Interviewer: The target is a cytochrome b5 heme-binding domain-containing protein from Myxococcia, with this sequence: MGLRRFVSRMLGKKERRAASLPEAEDRDYALAEIAALDGSDPAKPLLIAIKGYVYDVTWGRDFYGPGGPYGMFAGKDCTRALAKMSFDPADFTGSLDGLDRDELDRLEEWIETFEGKYRRVGRLLGAAGEAGSPPTAR

The starting minibinder is: SEEEDEEEAKGIIFLVNLMAKKYRKFGLKPKAEMLQFKLKLPLQHYKPTRNFELLMRFFAESFSDFVEDIKKAEEEEANQ

Designer: All structures and binding effects here are computed predictions, not experimental measurements.

Interviewer: With the starting binder as the template, does K31Y+K38I weaken binding?

Designer: Yes, predicted binding is far weaker. In the binder's second helix, K31 forms a salt bridge with target E109, while K38 lies against target Y70 and W110, near the like-charged K117. The mutant has no reliable placement. Losing the bridge may hurt, but neither substitution can be blamed alone.

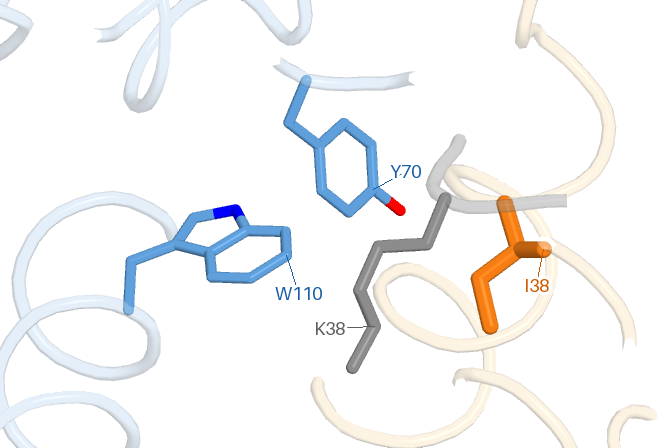
Binder K38I near target Y70 and W110, with the old side chain gray, the new one orange and target residues blue. Here and below, any dashes link polar atoms that lie close in one sampled model; the text follows the consensus of the predictions, so the two can differ.

Interviewer: If we swap in F37M+L54V, does the binder hold on any differently?

Designer: Yes, it is predicted to lose much of its hold. Binder F37 nestles among target F73, M85, F87 and W110, and binder L54, in the third helix, meets target D62 and P69. Smaller side chains may fill these sites poorly, though the mutant's position is too uncertain to tell.

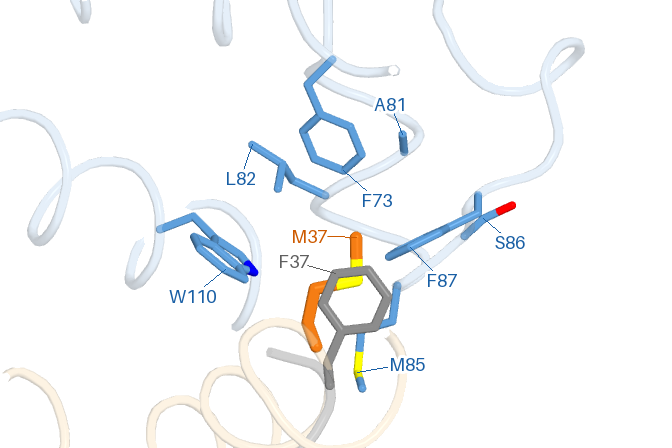
Binder F37M with target F73, M85, F87 and W110.

Interviewer: What would you anticipate from P30R+E53D?

Designer: Essentially no change in predicted binding. Binder R30 keeps proline's contact with target E109 and adds a salt bridge to target D105. Binder E53 only grazes target R9, whereas D53 pairs with target K13. Binder E61 also bridges to target K117. These extra pairs bring no evident gain, so the template stays.

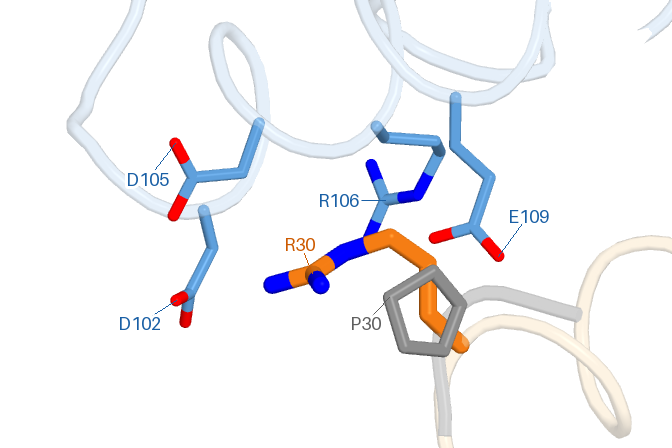
Binder P30R with target D102, D105, R106 and E109.

Interviewer: True or false: with E33N, the binder no longer binds as well as the template.

Designer: True, it is predicted to bind far less well. Binder E33, in the second helix, touches target M85 and forms a salt bridge with target R106. Asparagine is shorter and neutral, and the mutant finds no dependable binding position, suggesting that this charge pair matters.

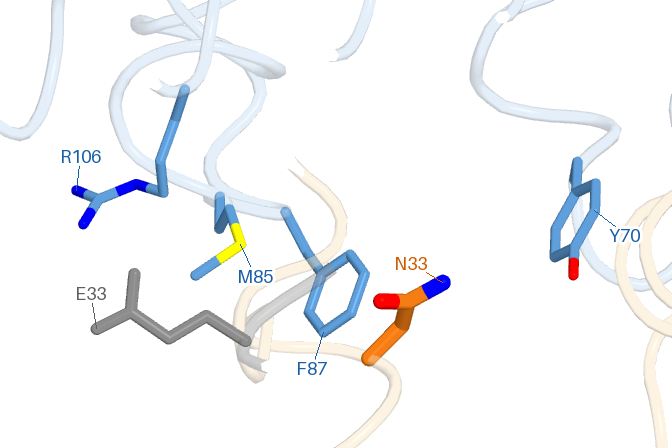
Binder E33N laid onto the earlier design's pose, near target M85 and R106.

Interviewer: Describe how F52M binds compared with the template.

Designer: It is modelled as binding about equally. Neither side chain at this third-helix position touches the target consistently, which may explain the tolerance. Contacts appear elsewhere, including binder P42 with target P69, without a clear benefit.

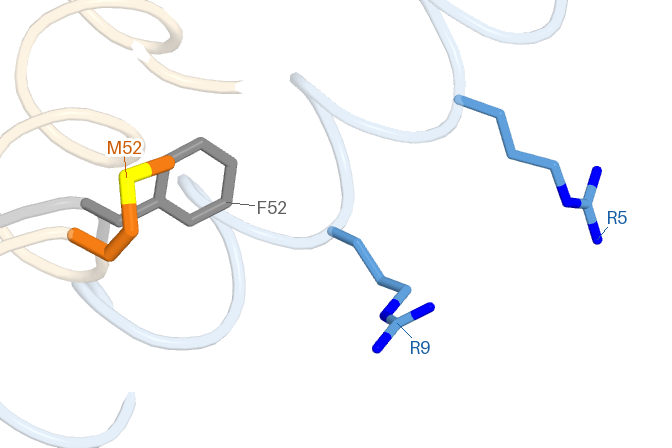
Binder F52M with target R5 and R9.

Interviewer: Would M56D outcompete the template for the target?

Designer: Plausibly not; they look evenly matched in the predictions. This third-helix position trades a nonpolar contact with target F6 for a salt bridge with target R9. Other contacts come and go, and the changes may simply cancel.

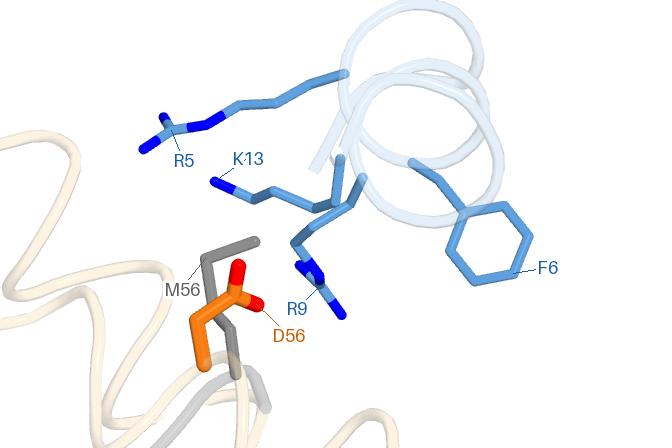
Binder M56D with target R5, F6, R9 and K13.

Interviewer: Does E33D+F58Y make this a weaker binder?

Designer: Yes, it is predicted to be weaker. Aspartate keeps the charge that binder E33 offers target R106 but shortens its reach. Tyrosine adds a hydroxyl where binder F58 meets target F63. With no trustworthy model of the complex, either could be responsible.

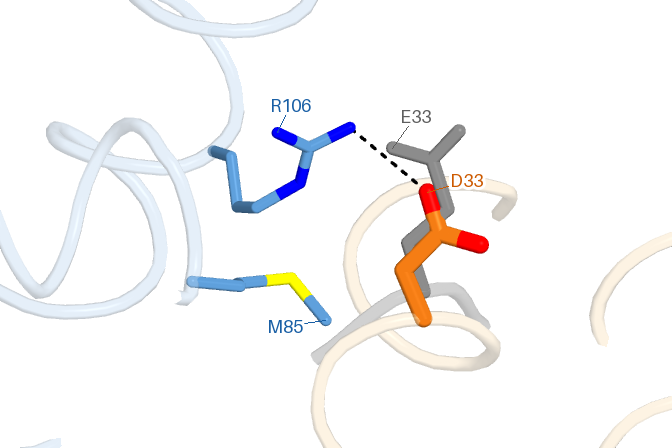
Binder E33D with target M85 and R106.

Interviewer: If we swap in E61K, does the hold change?

Designer: Yes, the predicted hold weakens greatly. Binder E61, in the third helix, only brushes target F63 and K117, although it pairs with K117 in some earlier mutants. Lysine may repel that positive residue, but this mutant cannot be placed reliably.

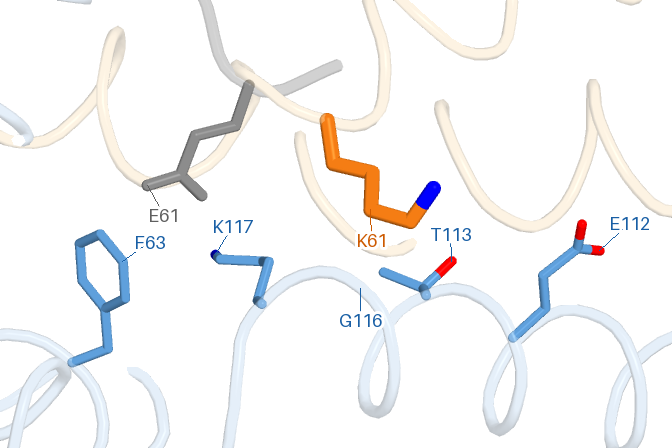
Binder E61K with target F63, T113 and K117.

Interviewer: What outcome would you anticipate for P48R?

Designer: A large predicted improvement, making it the new template. Binder P48, in the second helix, has no lasting target contact, and arginine merely skims target G67. Nearby, however, binder L41 and P42 gain contacts with target P69, and binder H45 hydrogen-bonds to the backbone of target G67, while binder K38 loses its packing against target Y70. Removing proline may let the helix settle better. Similar contacts appear in mutants with no gain, though, so they cannot be the whole explanation.

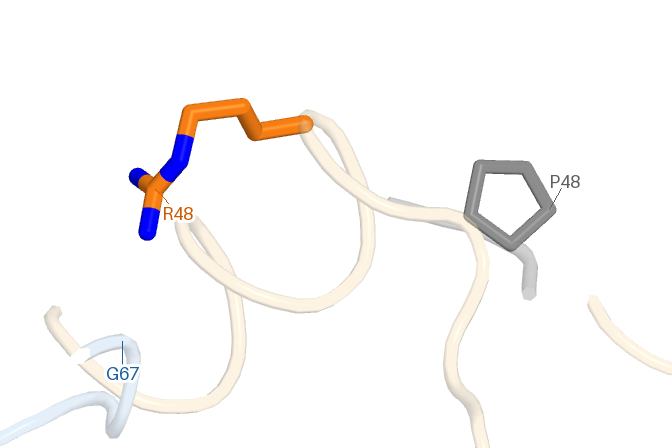
Binder P48R near target G67, with the old binder laid onto the new pose.

Interviewer: True or false: adding L41Y+R57W leaves the binder behind this template.

Designer: True, predicted binding is far poorer. Binder Y41 retains leucine's contacts with target P69, Y70, M72 and F87, but not F73. Binder W57 still meets target M10 and F63 and reaches K14 and R17, yet forfeits arginine's salt bridge with target D62. That loss is a plausible cause, although the substitutions are not separated.

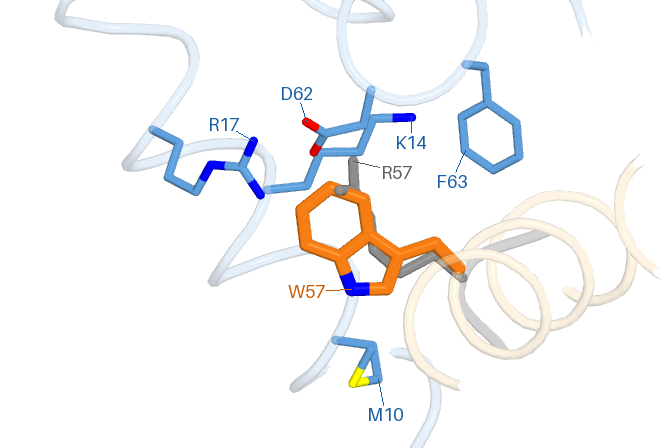
Binder R57W with target M10, K14, R17, D62 and F63.

Interviewer: How does F37V bind compared with the template?

Designer: Far more weakly, by prediction. The ring of binder F37 rests against target M85, F87 and W110, and with valine no convincing complex emerges. Valine is probably too short to span that hydrophobic patch. The earlier mutant containing F37M also fits a need for the ring.

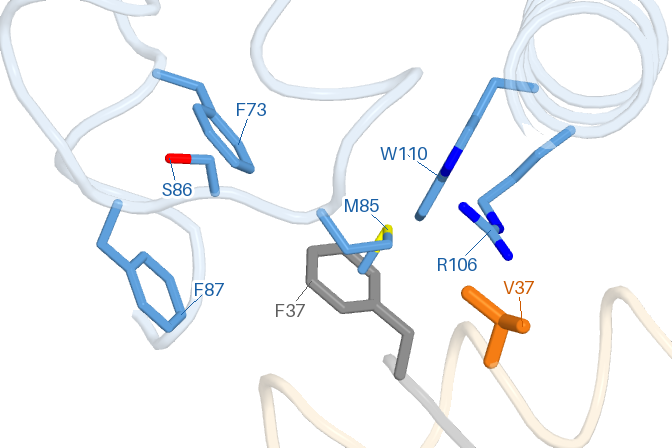
Binder F37V with target F73, M85, F87 and W110.

Interviewer: Would F58Y alone outcompete the template?

Designer: No, it is expected to lose. Both rings at this third-helix position touch target F63, while binder F59 loses contact with target V7. The hydroxyl may be unwelcome in a nonpolar spot. F58Y could therefore account for the decline with E33D+F58Y, leaving aspartate's own effect unknown.

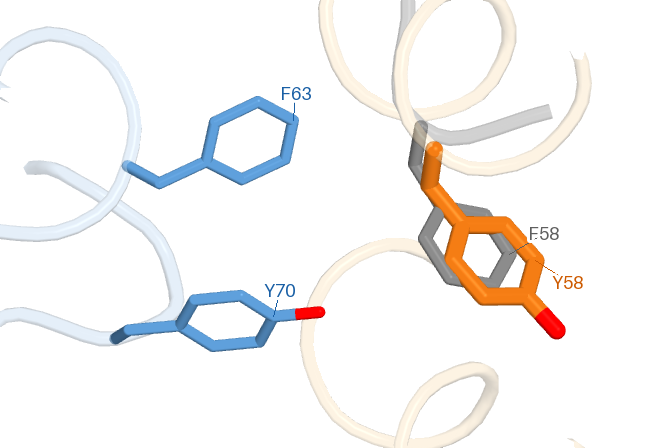
Binder F58Y with target F63 and Y70.

Interviewer: Does M34I make the binder weaker?

Designer: No, it is predicted to be stronger, and M34I joins P48R in the template. Isoleucine lies against target E109 and W110, just as methionine does, and some packing elsewhere disappears, so the contacts do not explain the gain. Perhaps a less flexible hydrophobic side chain pays a smaller price for being held still.

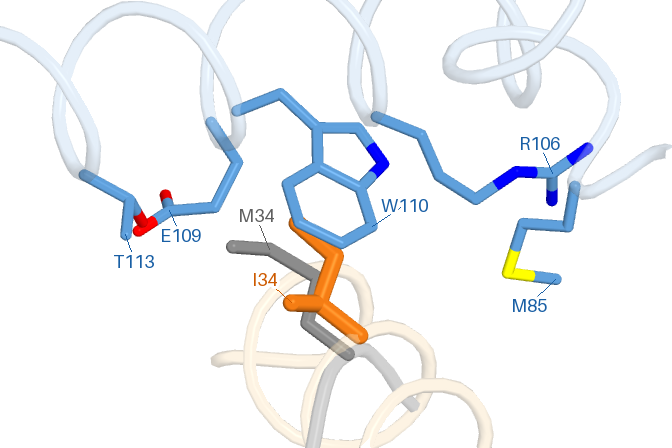
Binder M34I with target R106, E109 and W110.

Interviewer: If we swap in I34Y+K38T, does it hold on differently?

Designer: Yes, much less well in the prediction. Binder Y34 stays against target W110 but exchanges target E109 for T113. Binder T38 keeps lysine's backbone hydrogen bond to target Y70 and its contact with target W110, and removes the positive charge near target K117. Tyrosine may be too bulky, or threonine may suit the helix poorly.

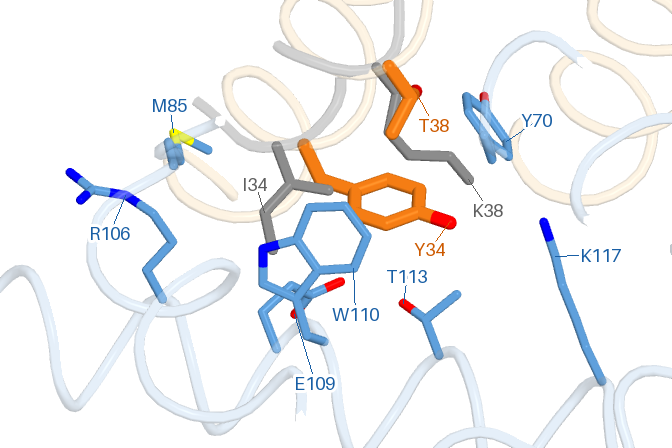
Binder I34Y+K38T with target Y70, E109, W110, T113 and K117.

Interviewer: What would you anticipate with E33K?

Designer: A steep decline in predicted binding. Glutamate's salt bridge with target R106 gives way to neighboring positive charges, and its contact with target M85 vanishes. Binder K29 also loses its bridge to target D102. Together with E33N, this argues for a negative charge at binder position 33.

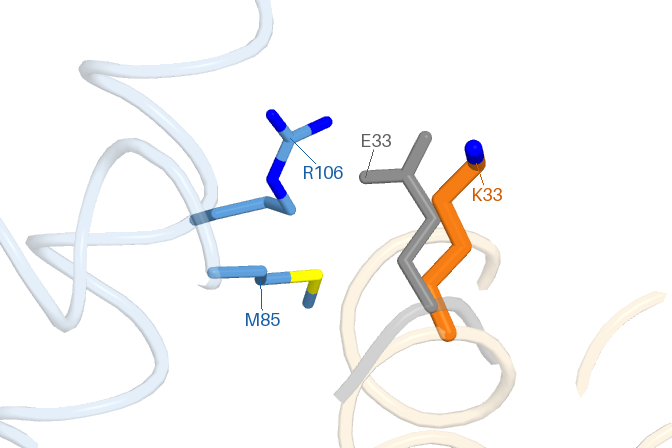
Binder E33K with target M85 and R106.

Interviewer: True or false: with L41R, the binder no longer matches the template.

Designer: False; it is predicted to bind about as well. Arginine, like leucine, touches target P69, Y70, M72 and F87, probably using the hydrocarbon part of its side chain as a stand-in. The template keeps leucine.

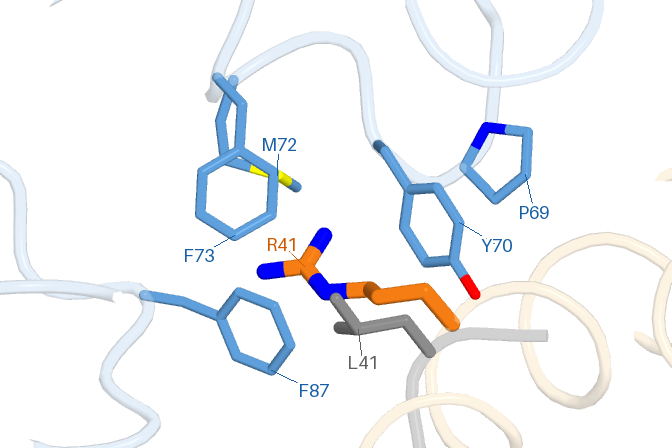
Binder L41R with target P69, Y70, M72 and F87.

Interviewer: Describe how P42N+M56R binds compared with the template.

Designer: Much more tightly, according to the prediction, so both substitutions are kept. Binder N42 preserves proline's contacts with target P69 and Y70 and adds a hydrogen bond to that tyrosine. Binder R56 leaves methionine's partner, target F6, to lie along target M10 and K13, hydrogen-bonding to the M10 backbone.

In the first helix, binder E8 now meets target F6 and M10 and bridges to target R9, while binder K38 and L41 give up some contacts. Both the new hydrogen bonds and the removal of a helical proline could help, but neither substitution can take the credit alone.

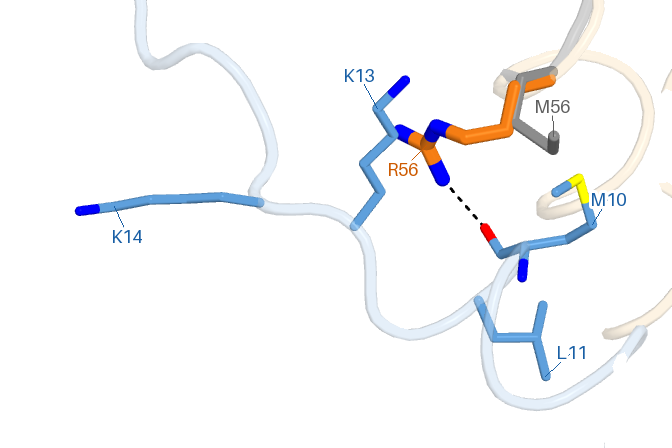
Binder M56R near target M10, L11, K13 and K14, with the old binder laid onto the new pose.

Interviewer: Which design comes out best overall?

Designer: The one carrying M34I+P42N+P48R+M56R, which has a confidently modelled interface and is predicted to bind far better than the start: SEEEDEEEAKGIIFLVNLMAKKYRKFGLKPKAEILQFKLKLNLQHYKRTRNFELLRRFFAESFSDFVEDIKKAEEEEANQ

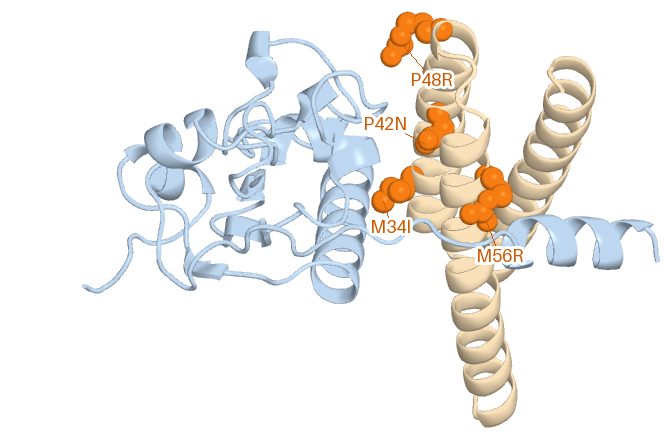
The final complex, with the target pale blue, the binder pale orange and side chains that differ from the start as orange spheres.

Interviewer: What does this target want from a binder?

Designer: The predictions favor a second helix that presents aromatic F37 to target F73, M85, F87 and W110, with compact, hydrophobic I34 beside it and acidic E33 facing target R106. Binder position 41 accepts leucine or arginine, and arginine is preferred to proline at 48. In the third helix, they favor phenylalanine at 58 against target F63 and glutamate at 61 near target K117. The binder's hydrogen-bonding N42 and R56 are favored as a pair.

They disfavor lysine at binder positions 33 and 61, asparagine at 33, a small side chain at 37 and an added hydroxyl at 58. Keeping binder K31, K38, L54 and R57 looks prudent, though that rests on paired substitutions. An extra salt bridge is no guarantee of better predicted binding.